Nanobody substitutions against LolA

The target is the outer membrane lipoprotein carrier protein LolA from Pseudidiomarina sediminum.

Target sequence: MSLYRYLLLLSCTIIMLGSPRVGAQDAPSDALKNFLAAQQQPLPLHVNFVQRRSIEGLPRPLVSEGELTITATQVLWHTQQPLQQQLTISAEGITAGGDGTTMRGSEVVAQLLLAVLQGDAEALAQSFSYQQTEHCLALQPKAAQLQQFIREITSCGSAGIEQVTIEETQGNRSVITFTPRESQADATH

Starting nanobody, numbered sequentially along the chain: QVQLQESGGGLVQSGGSLRLSCAASRNDIRNMVMGWYRQAPGNQRELVASILYGEPINYVDSVKGRFTISRDIAENTVYLQMNSLNPEDTAVYYCKGTDPGLPFGPDYWGKGTQVTVSS

Modelled complex:
Amino acid sequence: MSLYRYLLLLSCTIIMLGSPRVGAQDAPSDALKNFLAAQQQPLPLHVNFVQRRSIEGLPRPLVSEGELTITATQVLWHTQQPLQQQLTISAEGITAGGDGTTMRGSEVVAQLLLAVLQGDAEALAQSFSYQQTEHCLALQPKAAQLQQFIREITSCGSAGIEQVTIEETQGNRSVITFTPRESQADATH
Amino acid sequence: QVQLQESGGGLVQSGGSLRLSCAASRNDIRNMVMGWYRQAPGNQRELVASILYGEPINYVDSVKGRFTISRDIAENTVYLQMNSLNPEDTAVYYCKGTDPGLPFGPDYWGKGTQVTVSS
Repeated sequence: MSLYRYLLLLSCTIIMLGSPRVGAQDAPSDALKNFLAAQQQPLPLHVNFVQRRSIEGLPRPLVSEGELTITATQVLWHTQQPLQQQLTISAEGITAGGDGTTMRGSEVVAQLLLAVLQGDAEALAQSFSYQQTEHCLALQPKAAQLQQFIREITSCGSAGIEQVTIEETQGNRSVITFTPRESQADATH
Repeated sequence: QVQLQESGGGLVQSGGSLRLSCAASRNDIRNMVMGWYRQAPGNQRELVASILYGEPINYVDSVKGRFTISRDIAENTVYLQMNSLNPEDTAVYYCKGTDPGLPFGPDYWGKGTQVTVSS
């Protein structure tokens, strides 16, 4: 009687001890999938952006504006003001200009930006811990390599991404606001 | 990757002048926030001056009226003209570049150049 109860207690403890150290929990929760699905818009997605970047040591945010095209494989980031710059963000990294020079070491940054802007639940769950509100998703990097650059990313929006905030570990901060892009035919030249 | 190389440091008498140069070798500095920072022994690195689109955007109070930041796009180089130097300006001076158009990314740092102002 008591030995059988002792063996049952050992079985419970063995199960508990066997759980804590098993494998990364990289699968996205149903809550995360539902949040991203509700926020998702059809690709390709065309938006205007305004970025306010606060750089450590500067008195005011630096403002840039332009347009963004989000596809299934890449993001075209076209800054139009104050000066023109085009970036291609893909799984291989960030490339600038028509020459296609990839910024060394940009692969991780590019993959994070893709996952956030595309709403890739699988990629986000692998790389981040997360907290959700009704309209916002806060993401903290899991890996120490990512923690060297990013403290937190917050993505907000109810019918698509409306604002992304990036807090860098070294104190720089970006706030990026998205609005629907007018068609090229509607642009007053 | 942007690579930055400082030059023009050295030993100078109090009241003297130096001109520091920061040459970029890989990327165009035209769209970057470029800045000079300094670190005296035992201190944290501090901003000295910064420039964007050819316009100075900040100077630390202790250098206003004495130091001038400028750039030459054809040479892809940023300068710090340092006048009326005093011993308190003794430090390693670093050049930094940041692309303000990226949502985040590394700051680029030079290796530094020593400035020593003797009394």

All structures and binding outcomes here are computed predictions, and none has been measured in an assay.

Q: With arginine in place of Tyr53 in CDR2, and alanine in place of Asp99 and valine in place of Leu102 in CDR3, does the nanobody hold the target as well as before?

A: No, it is predicted to hold less well, so the starting design remains the baseline. Arg53 keeps target Leu83 but loses Pro82, Ala99 gives up hydrogen bonds to target Arg53 and Gln85, and the shorter Val102 no longer reaches target Leu87. Any of these losses could contribute.

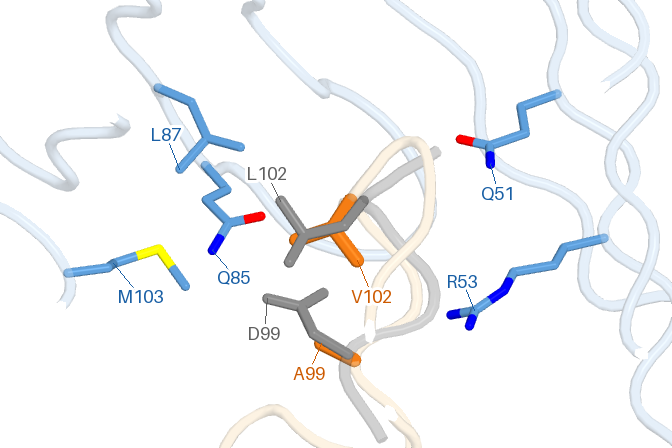
Binder Val102 and Ala99 near target Gln51, Arg53, Gln85 and Leu87, with old side chains gray, new ones orange and target residues blue. In every panel, a dashed line is a polar contact in that particular model; the text goes by what most predictions agree on, which may be fewer bonds.

Q: Would histidine in place of Val33 in CDR1, methionine in place of Asn58 in CDR2 and arginine in place of Pro103 in CDR3 keep, gain or lose binding?

A: They are likely to lose a great deal, and the baseline stands. The variant cannot be placed reliably on the target. Pro103 normally rests against target Trp77 and Leu113, a greasy setting that may reject arginine, but the other substitutions cannot be cleared.

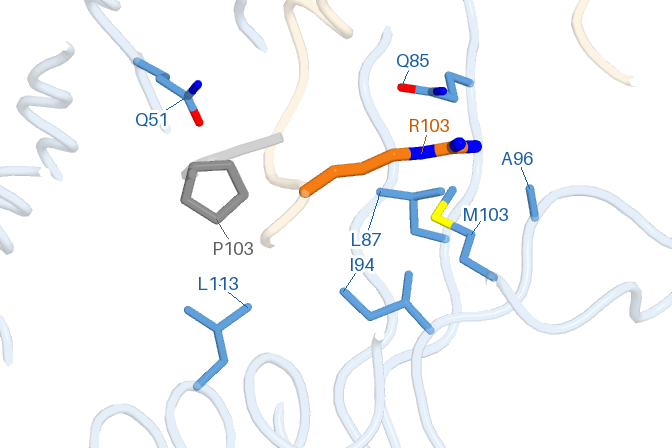
Binder Arg103, overlaid on the earlier pose, near target Leu87, Ile94 and Leu113.

Q: How would you categorise valine in place of Pro103: affinity-enhancing, reducing or neutral?

A: Neutral, by prediction, and it is not adopted. Valine covers the same target residues, Trp77 and Leu113, while its backbone bonds to target Gln51 instead of Ser174. The proline ring itself seems dispensable.

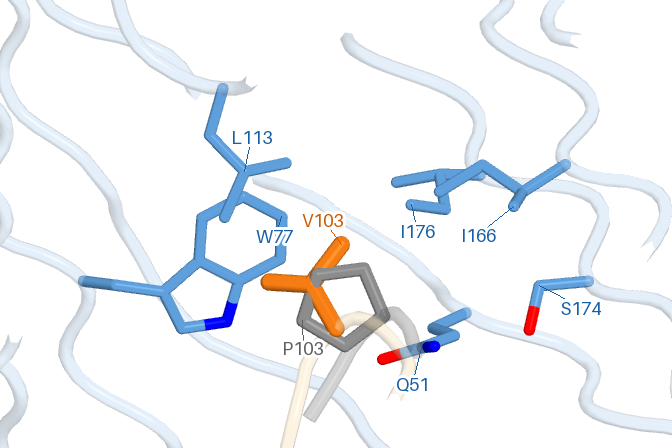
Binder Val103 near target Gln51, Trp77 and Leu113.

Q: Should valine in place of Thr98, in CDR3, go into affinity maturation?

A: It is optional; predicted binding seems unaffected, and threonine stays. These similarly shaped side chains both lean on target Ile55, so the hydroxyl apparently adds little.

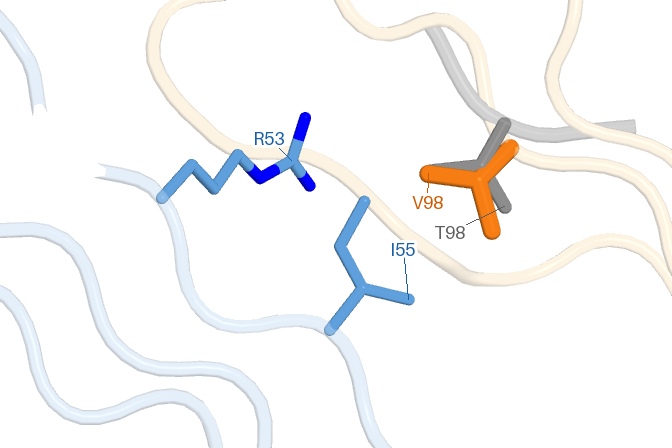
Binder Val98 beside target Arg53 and Ile55.

Q: What affinity change is expected from methionine in place of Leu52 in CDR2, aspartate in place of Asn58 and serine in place of Asp99?

A: None to speak of, so the baseline is unchanged. Asp58 trades a hydrogen bond to the backbone of target Gly57 for a salt bridge with target Arg60. Met52 only grazes target Leu62, and Ser99 loses the bond to target Gln85. Gains and losses may cancel.

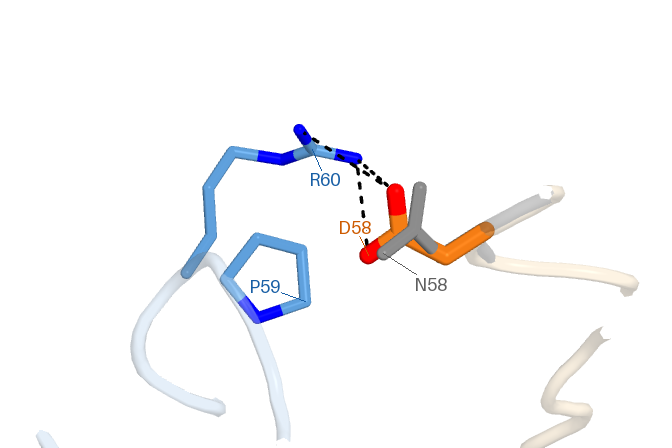
Binder Asp58 near target Pro59 and Arg60, with the old binder overlaid on the new pose.

Q: Does a variant with isoleucine in place of Val33, methionine in place of Gly101 in CDR3 and leucine in place of Pro103 hold on as well?

A: No, its predicted hold is weaker, and it is set aside. Ile33 now presses on target Ile55, Leu58 and Leu62, and Met101 on target Thr79, Pro82, Leu83 and Gln85. However, position 103 loses target Leu113, and binder Leu102 loses target Leu87. Added bulk may unseat CDR3, though the contacts do not settle the cause.

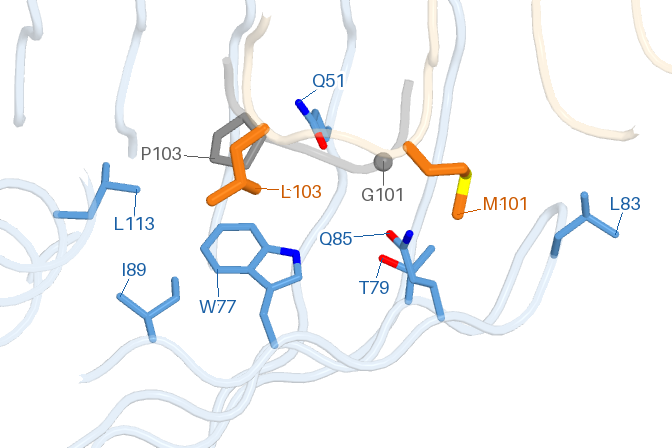
Binder Leu103 and Met101 near target Trp77, Thr79, Leu83 and Gln85.

Q: Is isoleucine in place of Pro103 expected to keep, gain or lose binding?

A: It is likely to keep it, and proline stays. Isoleucine retains target Trp77 and exchanges Leu113 for Leu87. As with valine, one nonpolar side chain seems able to stand in for another.

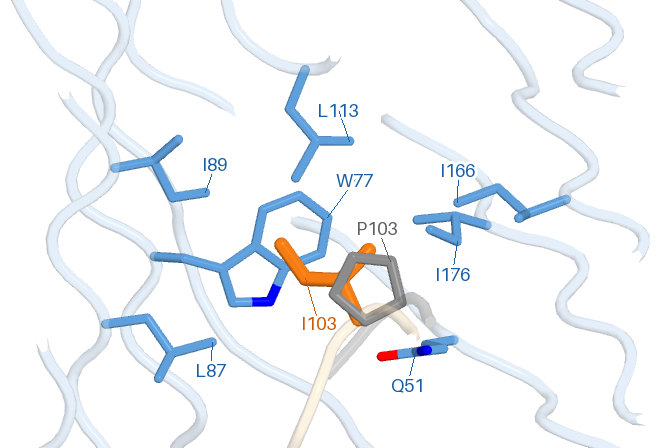
Binder Ile103 near target Trp77, Leu87 and Leu113.

Q: Which category fits tyrosine in place of Asn58?

A: Strongly affinity-enhancing, as modelled, and this becomes the baseline. Asparagine touched target Pro59 and bonded to the backbone of target Gly57. Tyrosine forgoes that bond and lies against both Leu58 and Pro59 of the target, a loop surface well suited to a flat ring. The binder's framework also engages, with Tyr37 resting on target Glu56 and Arg45 forming a salt bridge to it.

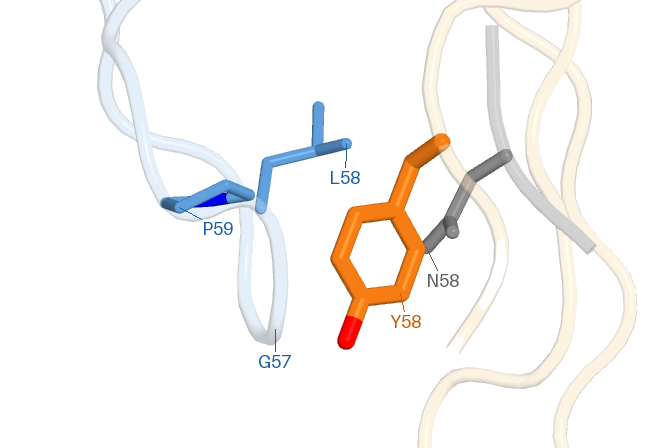
Binder Tyr58 beside target Gly57, Leu58 and Pro59.

Q: Does threonine in place of Tyr58 belong in affinity maturation?

A: No; it seems to undermine predicted binding, so tyrosine stays. Threonine scarcely reaches target Leu58 and Pro59, and those framework contacts with target Glu56 disappear. This suggests the ring helps seat the neighbouring framework too.

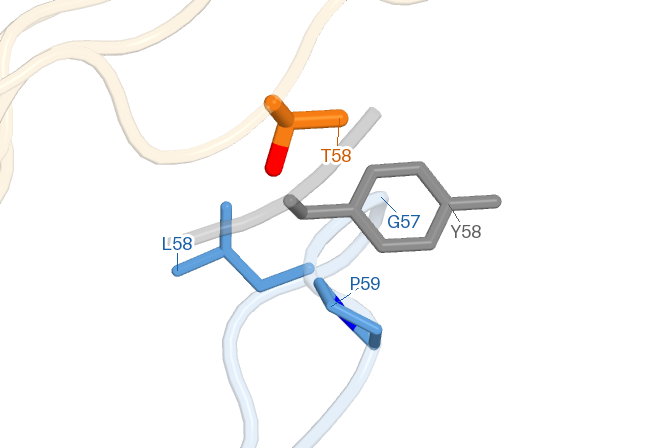
Binder Thr58 beside target Gly57, Leu58 and Pro59.

Q: What is the expected affinity change with serine in place of Thr98?

A: Essentially none, and the baseline holds. Without the methyl group, serine merely brushes target Ile55 and Asn172. Taken with the valine result, this suggests that position 98 carries little of the interface.

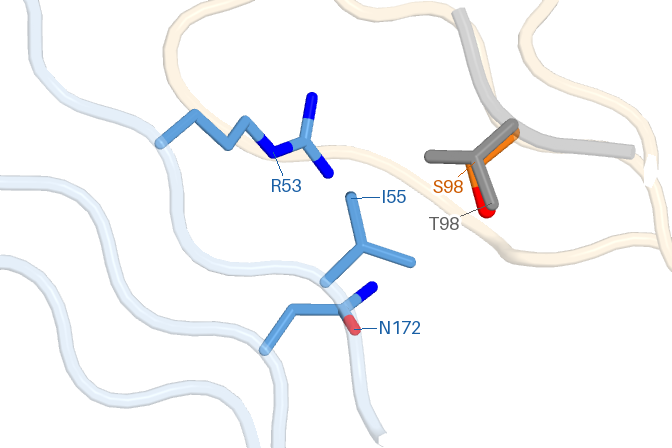
Binder Ser98 near target Arg53, Ile55 and Asn172.

Q: With leucine in place of Pro100, serine in place of Gly105 and asparagine in place of Asp107, all in CDR3, does the binder hold on as well?

A: Yes, and better still in the prediction, so all three enter the baseline. Leu100 sits against target Arg53 and Leu62, which proline only skimmed in the preceding baseline. Asn107 keeps the hydrogen bond to target Asn172 and adds a backbone bond to target Gln170, while Ser105 loses glycine's backbone bond to target Glu168. Fuller packing and hydrogen bonding may both help, but no substitution can be credited alone.

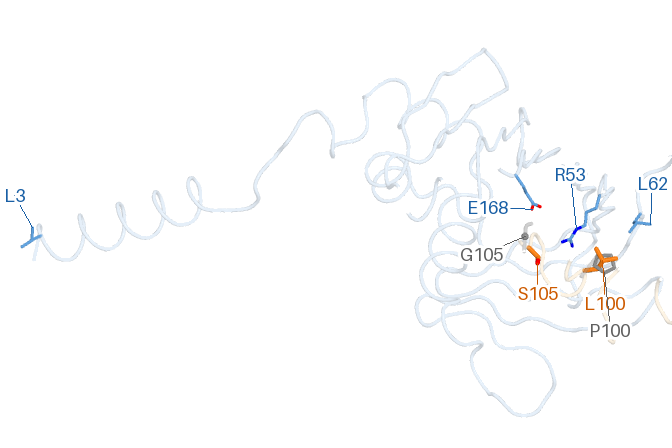
Binder Leu100 and Ser105 near target Arg53, Leu62 and Glu168.

Q: Would arginine in place of Ile57 in CDR2, aspartate in place of Tyr58 and serine in place of Pro103 keep, gain or lose binding?

A: They are likely to keep it, and none is carried forward. The pose shifts. Arg57 leaves target Leu58 and hydrogen-bonds with target Arg60, despite their like charges, while Asp58 forms a salt bridge to that same arginine. Ser103 touches target Leu113 instead of Trp77 and Leu87. The new polar contacts may offset the lost packing.

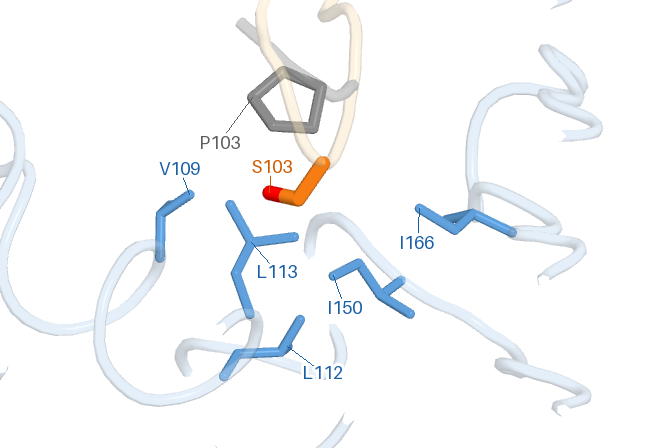
Binder Ser103 near target Val109, Leu113 and Ile166, with the old binder overlaid on the new pose.

Q: Is tryptophan in place of Leu102 affinity-enhancing, reducing or neutral?

A: Enhancing, by prediction, and it joins the baseline. Leucine rested on target Met103. Tryptophan keeps that contact and the backbone bond to target Arg53, and extends to target Ile94 and Ser106. The broad indole probably fills space that leucine left open.

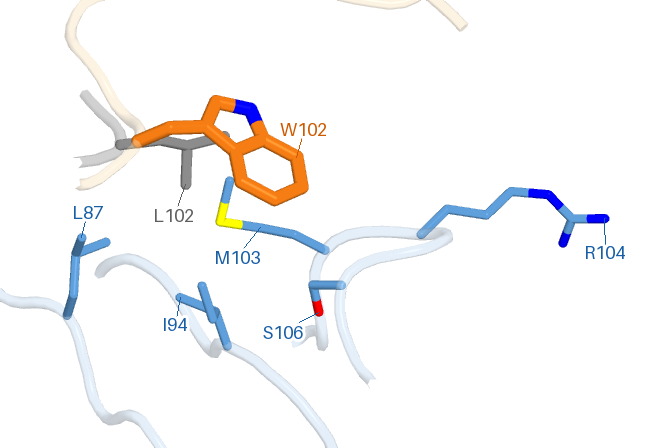
Binder Trp102 near target Ile94, Met103 and Ser106.

Q: Should leucine in place of Ile29 in CDR1, leucine in place of Gly101 and alanine in place of Pro103 go forward?

A: No; together they seem to undermine predicted binding severely, and the baseline stays. Position 29 has no lasting target contact either way. Leu101 meets target Thr79 but loses glycine's backbone bond to target Gln85. Ala103 abandons target Trp77, Leu87, Ile94 and Leu113 for Ile166, and the pose moves. The CDR3 substitutions are the likelier causes, though neither is isolated.

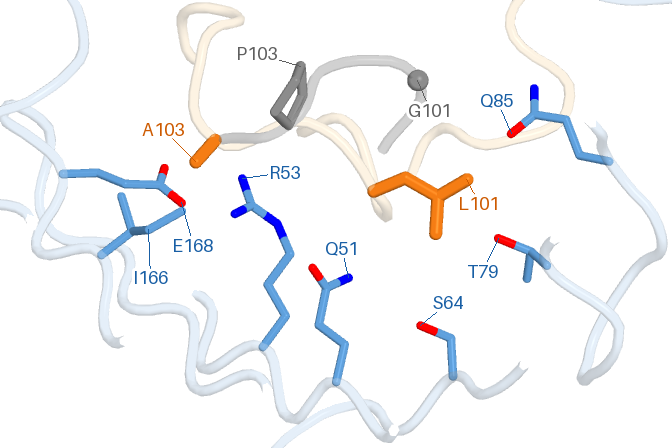
Binder Ala103 and Leu101 near target Thr79, Gln85 and Ile166, with the old binder overlaid on the new pose.

Q: What affinity change is expected from glutamine in place of Asn31 in CDR1, leucine in place of Tyr58 and arginine in place of Asn107?

A: A large decrease, so none is kept. Gln31 slips from target Leu83, and Leu58 makes only glancing contact with target Pro59, while framework Leu47 also leaves that target loop. Arg107 gains a salt bridge to target Glu56 but sacrifices hydrogen bonds to target Gln170 and Asn172. The salt bridge apparently cannot cover the combined losses.

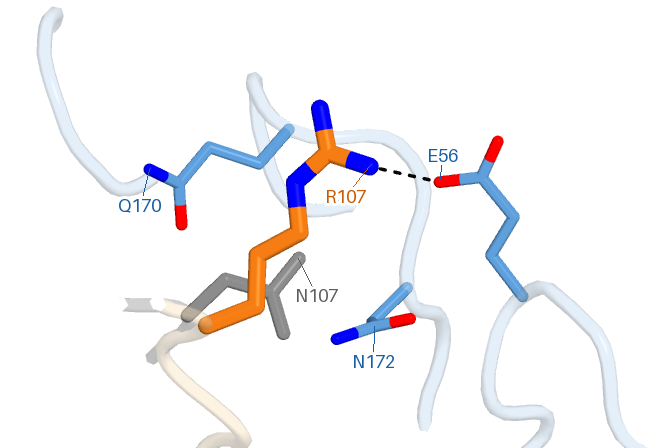
Binder Arg107 near target Glu56, Gln170 and Asn172.

Q: With glutamate in place of Pro103, does the binder hold on as well?

A: No, its predicted hold is far weaker, and proline remains. Glutamate still touches target Trp77 and Leu113 but loses Leu87 and Ile94. Valine and isoleucine were tolerated here, so the likely cost is burying a charge among nonpolar side chains.

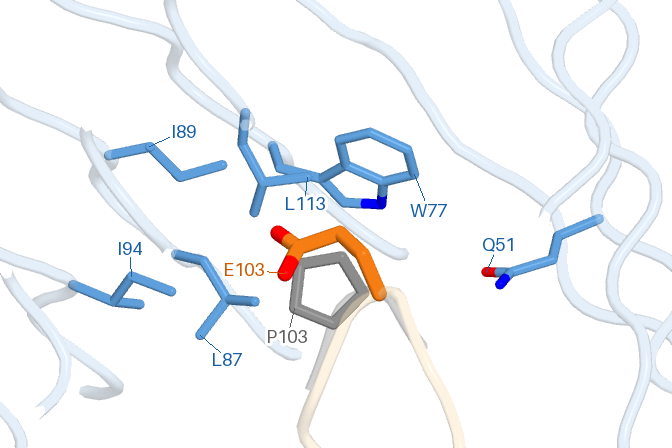
Binder Glu103 among target Trp77, Leu87, Ile94 and Leu113.

Q: Is valine in place of Trp102 expected to keep, gain or lose binding?

A: It is likely to lose binding, and tryptophan stays. Valine retains target Met103 but cannot reach Ile94 or Ser106. Like leucine, it is nonpolar yet falls short of tryptophan, suggesting that size matters here.

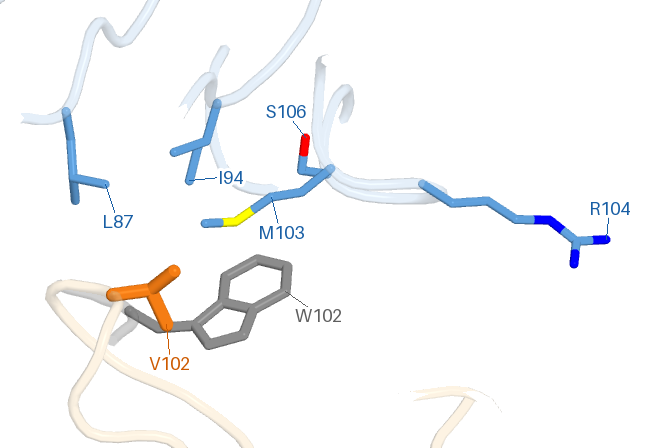
Binder Val102 near target Ile94, Met103 and Ser106.

The best design overall carries Tyr58, Leu100, Trp102, Ser105 and Asn107. It is predicted to bind far better than the start, with a confidently modelled interface.

Final sequence: QVQLQESGGGLVQSGGSLRLSCAASRNDIRNMVMGWYRQAPGNQRELVASILYGEPIYYVDSVKGRFTISRDIAENTVYLQMNSLNPEDTAVYYCKGTDLGWPFSPNYWGKGTQVTVSS

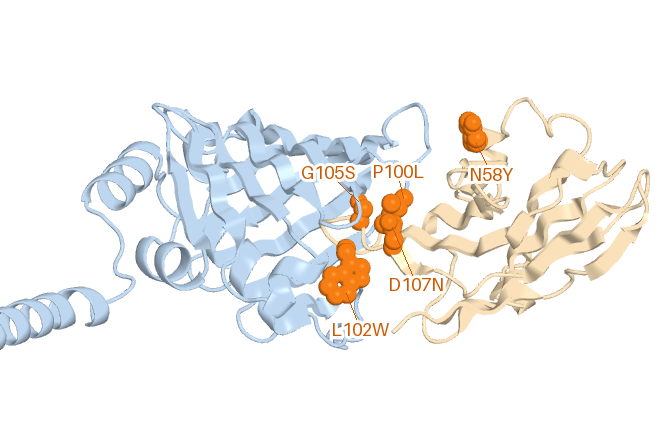
The final complex, with the target pale blue, the binder pale orange and side chains that differ from the start as orange spheres.

What does this target want from a binder? The predictions favor a CDR3 that fills its nonpolar surface while making backbone hydrogen bonds to target Gln51, Arg53 and Gln85. Binder position 102 prefers a large aromatic against target Ile94, Met103 and Ser106. Position 103 suits proline, valine or isoleucine beside target Trp77, and binder Phe104, never varied, rests on target Val109 and Ile166. Leu100, Ser105 and Asn107 are favored as a set.

In CDR2, the predictions favor tyrosine at 58 against target Leu58 and Pro59, with framework Tyr37 and Arg45 engaging target Glu56. Aspartate at 58, paired with target Arg60, is tolerated in the combinations tried, and position 98 accepts threonine, valine or serine. Avoid burying a charge at 103, shrinking 102 or putting threonine at 58. Bulk at 101 is also suspect, though it appears only alongside other substitutions.